Client: What is the target, and where does the binder sit on it?

Consultant: It is a glutamine amidotransferase domain-containing protein from the Terrabacteria group. The site is a largely hydrophobic patch of helices and a loop, bordered by polar side chains and strand residues. All structures and outcomes here are computed from a structural model, so they are plausible but unconfirmed by measurement.

Client: The target sequence is: MIIIDNYDSFTYNIVEYVRILGVKPKVFKNDEIEIKDLKNINFSSIIISPGPGNPYDGGISIDVIKNFYKTKKILGVCLGHQIIAACFKANVVKFKEPVHGKTSRIYFETNEPLFASFNQGFSATRYHSLIVDNNSINKKIKVIAKTEDNLIMGIKIEGYKLYGVQFHPESILTENGIKLIENFIRI

The starting design, an 87-residue minibinder, is: QERRELERDARFLDRAAYELANSENASAEEYWSLLKQIEKFLFKVLARLRRAERRGDDEFAEYAKSLRKEFIEVYIELYELYEEAKQ

Computed backbone of the complex, before any changes:
């Protein structure tokens, strides 16, 4: 497993969950490695971390998605989710007010493997000022999770093992967050 | 024993949380530092809980679940204080 760290203070929590699940990830900051170097590493999966800014502030993350999404499974968290959406021509827009560590109830598509063993309405932590615009979703993007008020919280790119979640599964406050990471590893 | 180690860590963190929550001059950085210590503790408890479940140690598993639930509540309370101090 590769983890691309977008200079996020919570990337450590992702690494700890992955290690508890018995996986030894290689972690690179989004400006520490090139695609040619990644092609020389043996891995099956990629996690793209949260981070500051907008989808264009993700360093190598855009190129990682474009080069590997057909052959590797990829999970994008918060900023990483937004970068995936932008790569597939969805709009990432300002949310009316920044969300700082509040929880929301999450509702997901039945039978979606990423949410195996979750209960509908599970609580998850949100930290974001940007969101994927519902009106910009196209046929390549499947919305797999939402809040009760219809905010996009999870996506899958049709035909690929390419997932994004707007919420933070790595947060202590996210109900059963390690199970989401485990489900991703198992896919 | 794993339980005695966790009980010692829990007492230390619980005391530190109480003292910081009752401090008039606690900084956002102090709250943040303690939140990170509690996170590390909760990861340790979770790892030990999963080991206990694999070996069928139901008594330790229930202790670890209860301890985790308790310290998630401590984390929530401190996080609110951190957000207030940050403003």
């Amino acid at each position: 497993m590769i983890i691309i760290d977008n200079y996020d203070s919570f990337t450590y929590n992702i690494v700890e969950y992955v290690r508890i699940l018995g996986v030894k990830p290689k972690v690179f900051k989004n400006d520490e490695i090139e695609i040619k170097d990644l092609k020389n590493i043996n891995f099956s999966s990629i996690i793209i971390s949260p981070g500051p800014g907008n989808p264009y502030d993700g360093g190598i993350s855009i190129d990682v998605i474009k080069n590997f999404y057909k052959t590797k499974k990829i999970l994008g968290v918060c900023l990483g989710h937004q970068i995936i959406a932008a790569c597939f021509k969805a709009n990432v827009v300002k949310f009316k007010e920044p969300v700082h560590g509040k929880t929301s109830r999450i509702y997901f598509e039945t039978n979606e493997p990423l949410f195996a063993s979750f209960n509908q309405g599970f609580s998850a932590t949100r930290y974001h000022s940007l969101i994927v615009d519902n009106n910009s979703i196209n046929k390549k993007i499947k919305v797999i999770a939402k809040t009760e008020d219809n905010l996009i919280m999870g996506i899958k790119i049709e035909g690929y093992k390419l997932y994004g979640v707007q919420f933070h599964p790595e947060s202590i406050l996210t109900e059963n967050g390690i199970k989401l990471i485990e489900n991703f590893i198992r896919i | 024993q794993e339980r005695r180690e966790l009980e010692r860590d829990a007492r230390f963190l619980d005391r530190a949380a109480y003292e910081l929550a009752n401090s008039e001059n606690a900084s956002a950085e102090e709250y943040w530092s303690l939140l990170k210590q509690i996170e590390k503790f909760l990861f340790k408890v979770l790892a030990r809980l999963r080991r206990a479940e694999r070996r069928g140690d139901d008594e330790f598993a229930e202790y670890a679940k209860s301890l985790r639930k308790e310290f998630i509540e401590v984390y929530i309370e401190l996080y609110e204080l951190y957000e207030e101090a940050k403003q």

What happens with binder Phe43 to Asn and Tyr75 to Trp?

Consultant: Phe43, on binder helix 2, lies against target Asn13, Glu16, Tyr17 and Ile172. Tyr75, on helix 3, meets target Ile172 and Leu173. The pair gives a large predicted loss, with no reliable placement of the binder. Asparagine may be too small and polar, or tryptophan too bulky; the effects cannot be separated.

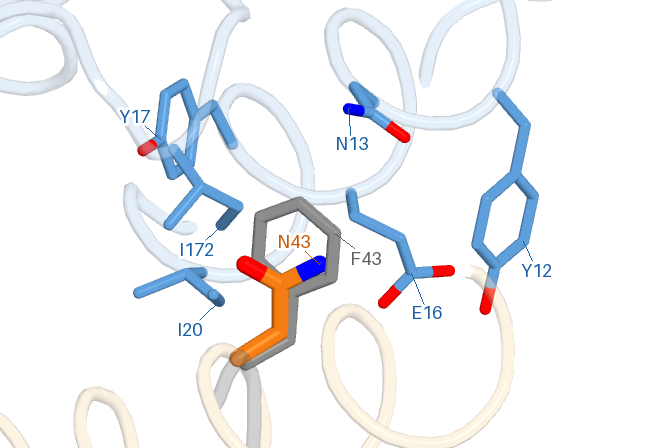
Phe43 to Asn, overlaid on the earlier pose near target Asn13, Glu16, Tyr17 and Ile172, with the old side chain gray, the new one orange and target residues blue. Each close-up shows one of several predicted models, with close polar atoms joined by dashes; the text goes by what most predictions agree on, which may be fewer bonds.

Client: What about Glu19 to Ala with Arg50 to Tyr?

Consultant: Glu19, on binder helix 1, has no lasting contact. Arg50, on helix 2, touches target Ile20 and forms a salt bridge with target Glu182. This variant comes out ahead in the prediction, and both edits are carried forward. Tyr50 covers target Ile20 and Leu21 and hydrogen-bonds to Glu182, although binder Trp32 leaves target Phe10 and binder Tyr75 leaves target Ile172. A ring tipped with a hydroxyl plausibly suits a greasy patch with a polar rim, but the helix-friendly alanine may contribute too.

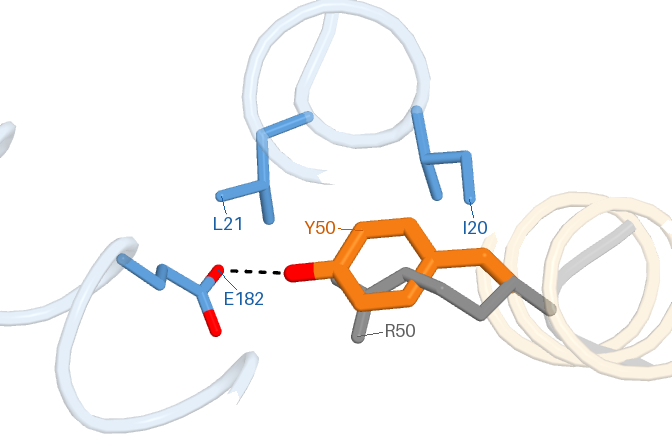
Arg50 to Tyr beside target Ile20, Leu21 and Glu182.

Client: And Glu39 to Gln?

Consultant: Glu39, on binder helix 2, rests on target Ile172. The prediction is essentially unchanged, so the edit is not kept. Glutamine makes the same contact, suggesting that the charge matters little. Binder Tyr50 trades its hydrogen bond for contact with target Ile178.

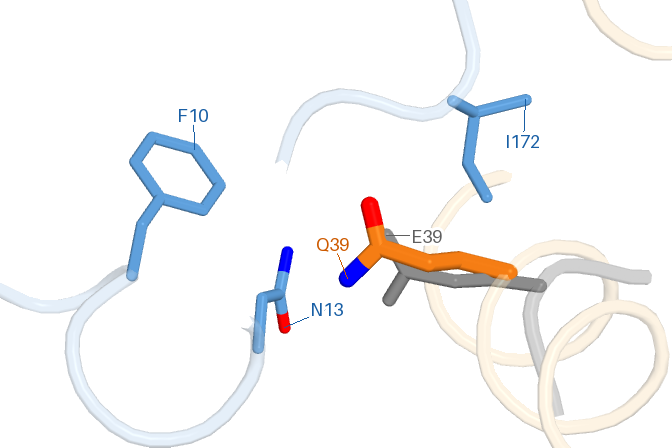
Glu39 to Gln near target Phe10, Asn13 and Ile172.

Client: How does Leu46 to Arg fare?

Consultant: Leu46, on binder helix 2, nestles among target Tyr17, Ile20 and Ile178. The variant falls far behind in the prediction, and leucine stays. No dependable complex emerges, probably because a long, charged side chain is costly to bury among those hydrophobic residues.

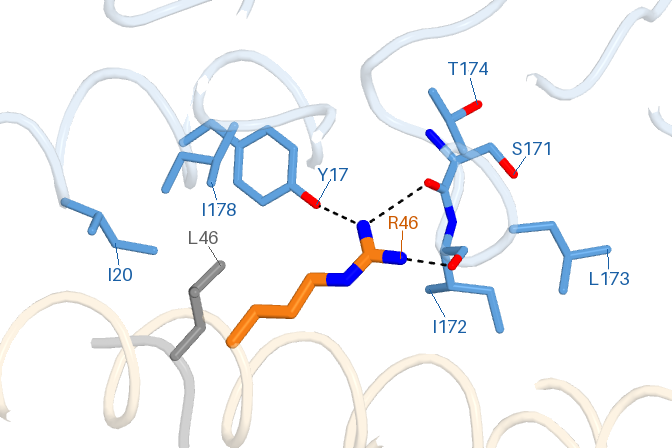
Leu46 to Arg with target Tyr17, Ile20, Ile172 and Ile178.

Client: What about Glu39 to Ala with Ile72 to Ser?

Consultant: Both binder residues touch target Ile172, from helices 2 and 3 respectively. The predicted loss is large, and neither edit is kept. The binder's position becomes uncertain. Shortening both side chains may strip the cover from Ile172, though either edit could be mainly responsible.

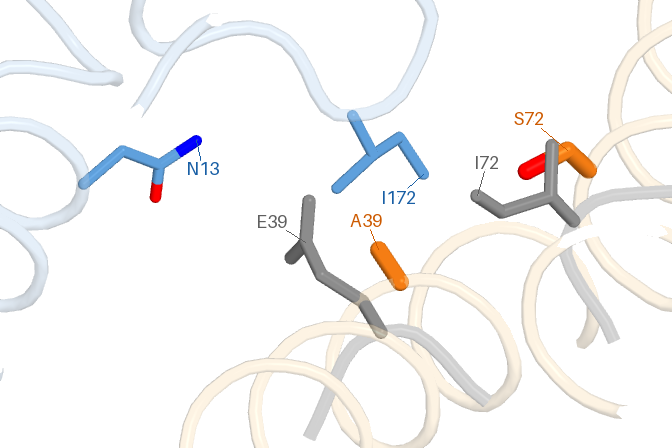
Glu39 to Ala and Ile72 to Ser near target Asn13 and Ile172.

Client: And Ile76 to Val?

Consultant: Ile76, on binder helix 3, leans on target Leu173. The variant comes out level with the best design so far, which stands. The shorter valine only grazes Leu173, and binder Tyr50 loses its hydrogen bond to target Glu182, so neither interaction appears decisive.

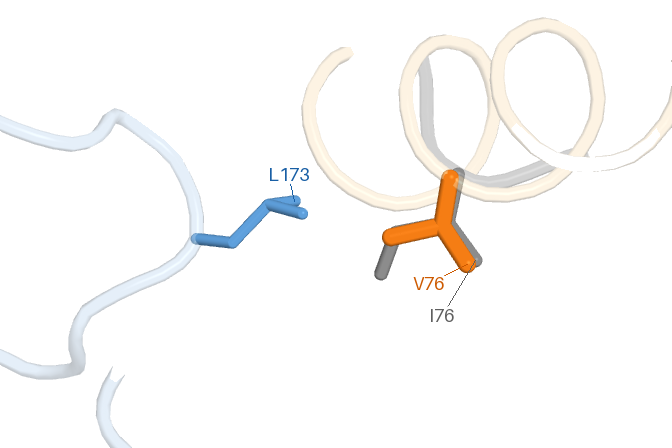
Ile76 to Val beside target Leu173.

Client: What do Arg11 to Ala and Ser33 to Ala do?

Consultant: These sit on binder helices 1 and 2, and neither consistently touches the target. The prediction hardly moves, so they are not adopted. The alanines make no steady contact either, which probably explains it. Elsewhere, binder Tyr50 exchanges its hydrogen bond for contact with target Ile178, and binder Tyr75 regains target Ile172.

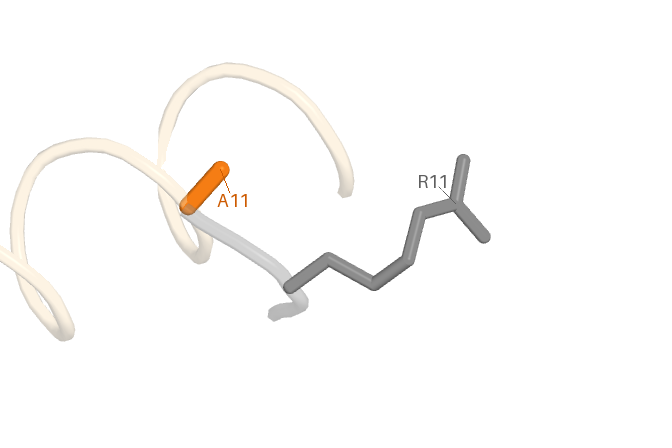
Arg11 to Ala, with no target residue near enough to draw.

Client: What about Leu46 to Gln?

Consultant: This is again the binder leucine among target Tyr17, Ile20 and Ile178. There is no clear predicted gain or loss, and leucine is retained. Glutamine just brushes Tyr17 and Ile178, while binder Glu39 loses target Ile172. The position apparently tolerates a neutral polar side chain near leucine's size much better than arginine.

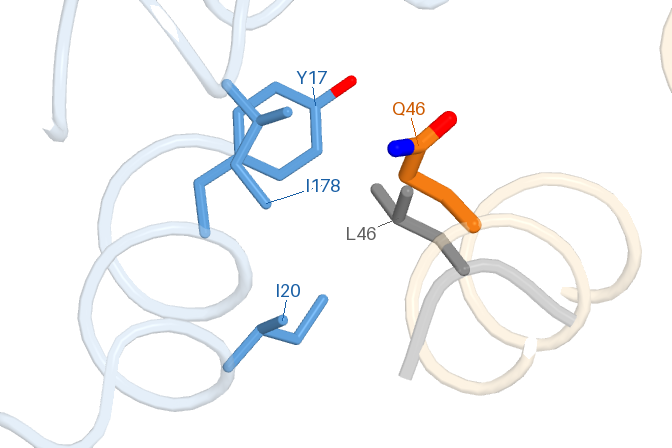
Leu46 to Gln among target Tyr17, Ile20 and Ile178.

Client: And Phe71 to Met with Glu83 to Tyr?

Consultant: Both are on binder helix 3, without regular target contacts. The result is a predicted gain, making this the best design so far. Met71 still has no partner, but Tyr83 reaches target His100. Binder Tyr50 picks up target Ile178 while losing its hydrogen bond, and binder Tyr75 recovers target Ile172. The new ring likely extends the interface onto the strand, though Met71 could help by adjusting how the helices fit together.

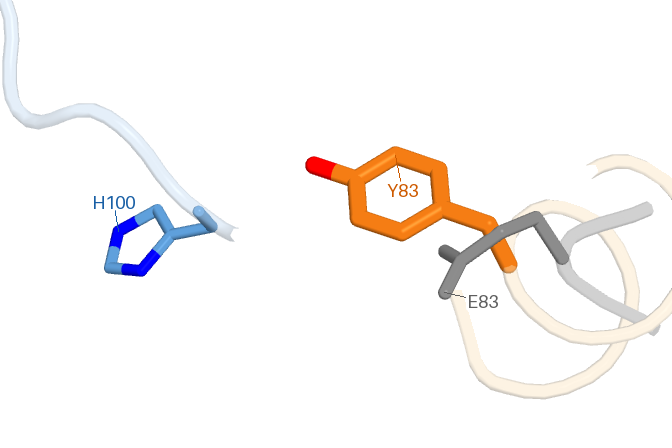
Glu83 to Tyr beside target His100.

Client: How about Phe43 to Ile?

Consultant: Binder Phe43 still contacts target Asn13, Glu16, Tyr17 and Ile172. Isoleucine comes out ahead in the prediction and is carried forward. It keeps the first three partners and gives up Ile172, so the contacts alone do not explain the gain. A compact hydrophobic side chain may fit against the target helix more easily than a ring.

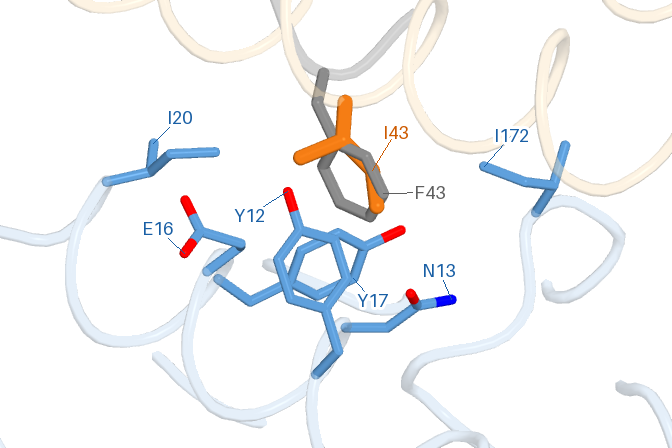
Phe43 to Ile near target Asn13, Glu16, Tyr17 and Ile172.

Client: What happens with Leu46 to Trp and Arg54 to Ile?

Consultant: Binder Leu46 contacts target Tyr17, Ile20 and Ile178, while Arg54, further along helix 2, hydrogen-bonds to the backbone of target Ile20. A large predicted loss follows, and both edits are dropped. The model finds no convincing arrangement. Tryptophan may overfill the space, and an isoleucine side chain cannot supply that hydrogen bond.

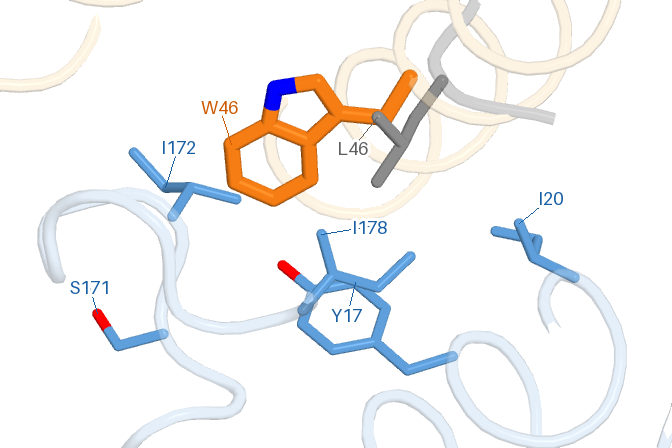
Leu46 to Trp with target Tyr17, Ile20, Ile172 and Ile178.

Client: And Leu46 to Ile with Arg54 to Thr?

Consultant: The same hydrophobic cluster and backbone hydrogen bond are involved. This variant lands far behind in the prediction and is set aside. Ile46 keeps target Tyr17 and Ile178 but misses Ile20, and Thr54 has no stable contact. Binder Ile43 loses target Glu16, and binder Tyr50 shifts from target Ile178 to Glu182. A weakened hold around Ile20 is a reasonable explanation, with either edit potentially to blame.

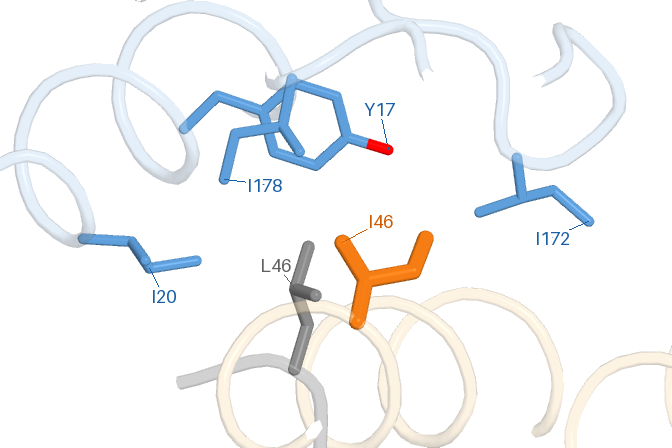
Leu46 to Ile among target Tyr17, Ile20, Ile172 and Ile178.

Client: What about Lys36 to Ile?

Consultant: Lys36, on binder helix 2, only skims target Ser9. The edit brings a large predicted loss, so lysine stays. The binder can no longer be placed with confidence, which that faint contact does not explain. Perhaps this edge needs a flexible or charged side chain.

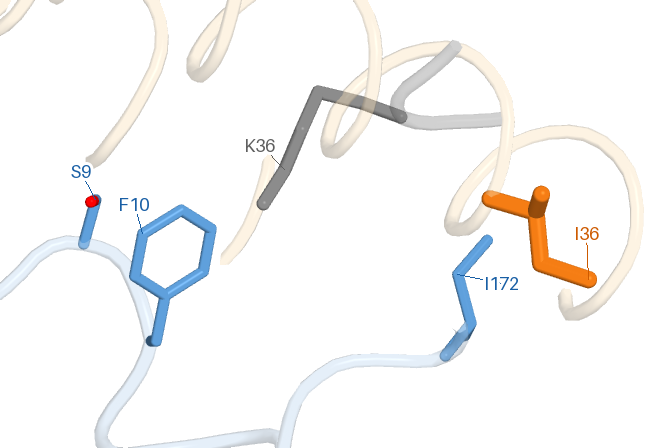
Lys36 to Ile near target Ser9, Phe10 and Ile172.

Client: How do Arg54 to Tyr and Tyr79 to Leu fare?

Consultant: Binder Arg54 bonds to the backbone of target Ile20, and Tyr79, on binder helix 3, lies against target Gly101. Together the edits come out far behind in the prediction and are discarded. Tyr54 finds no steady partner, and Leu79 only lightly meets target Leu173. Each variant replacing Arg54 has lost heavily, which points to its hydrogen bond, although each also carries another edit.

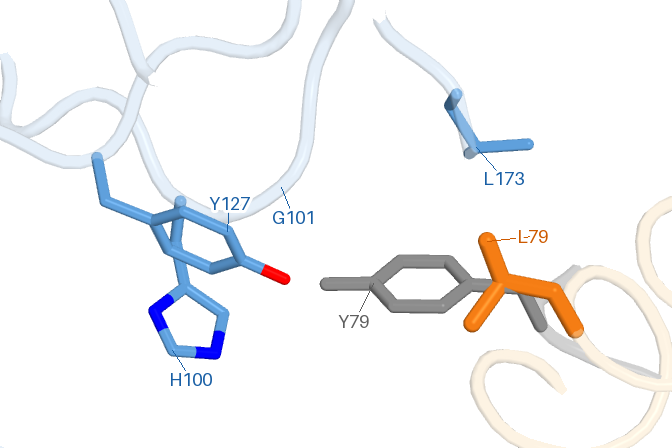
Tyr79 to Leu near target His100, Gly101, Tyr127 and Leu173.

Client: And Ile76 to Lys with Tyr79 to Asn?

Consultant: Binder Ile76 touches target Leu173, and binder Tyr79 touches target Gly101. This pair yields a predicted gain, and both edits are kept. Lys76 still rests on Leu173, presumably through its carbon chain. Asn79 has only glancing contact with Gly101 and Leu173, while binder Tyr83 now reaches Gly101. The smaller residue may make room for that ring, but neither edit is tested alone.

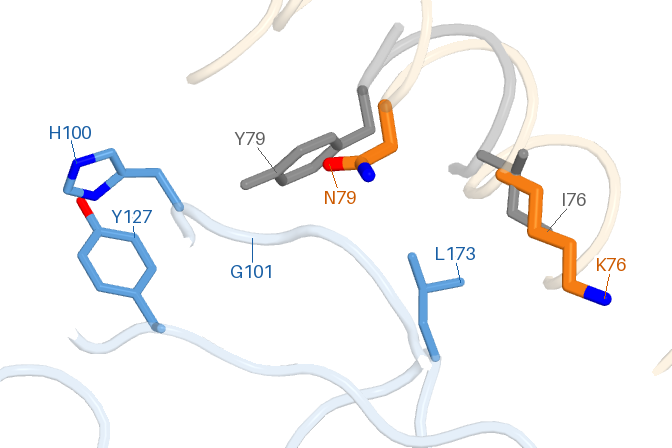
Tyr79 to Asn and Ile76 to Lys with target His100, Gly101, Tyr127 and Leu173.

Client: What about Leu49 to Lys with Lys65 to Gln?

Consultant: They lie on binder helices 2 and 3, with no persistent target contact. The prediction stays about the same, and the edits are left out. Neither new side chain engages the target, which is probably why.

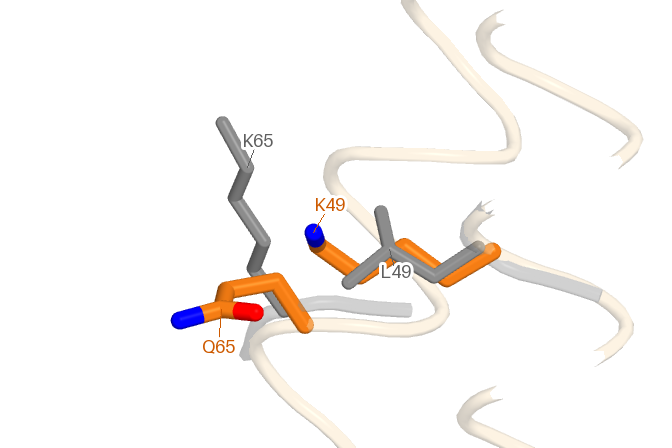
Leu49 to Lys and Lys65 to Gln, with no target residue close enough to show.

Client: Which design is best overall?

Consultant: It combines Glu19 to Ala, Phe43 to Ile, Arg50 to Tyr, Phe71 to Met, Ile76 to Lys, Tyr79 to Asn and Glu83 to Tyr. It comes out far ahead of the start in the prediction, with a confidently modelled interface.

Its sequence is: QERRELERDARFLDRAAYALANSENASAEEYWSLLKQIEKFLIKVLARLYRAERRGDDEFAEYAKSLRKEMIEVYKELNELYYEAKQ

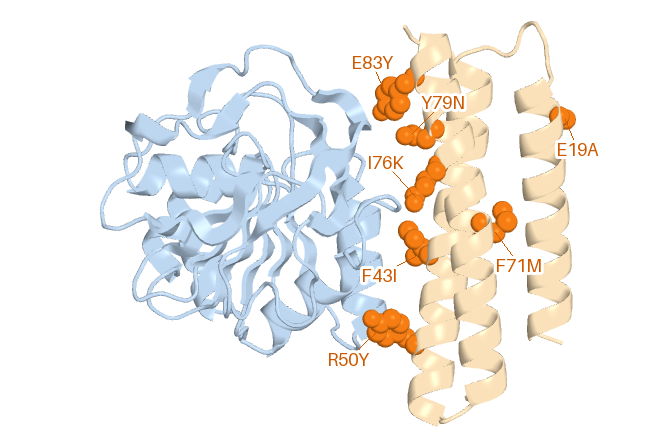
The whole final complex, with the target pale blue, the binder pale orange and side chains that differ from the start as orange spheres.

Client: So what does this target want from a binder?

Consultant: Along binder helix 2, the predictions favor medium-sized hydrophobic residues: Ile43 against target Asn13, Glu16 and Tyr17, and Leu46 among target Tyr17, Ile20 and Ile178. Binder Ala47 and Tyr50 add cover over Ile20, with the ring also reaching target Leu21 and Ile178, while binder Arg54 provides a long hydrogen-bond donor to Ile20's backbone. A bond to target Glu182 appears dispensable.

Around target Ile172 and Leu173, they favor side chains with enough carbon to cover the loop, supplied by binder Glu39, Leu42, Tyr75 and Lys76. Charged tips are acceptable there, and Glu39 also hydrogen-bonds to target Asn13. At the strand, they favor aromatic binder Tyr83 lying on target His100 and Gly101 and bonding to His100's backbone, beside a smaller residue at binder position 79.

The predictions argue against arginine at binder position 46 and isoleucine at 36. Less certainly, because the evidence comes from paired edits, they discourage replacing Arg54, shortening positions 39 and 72 together, putting asparagine at 43, or placing tryptophan at 46 or 75.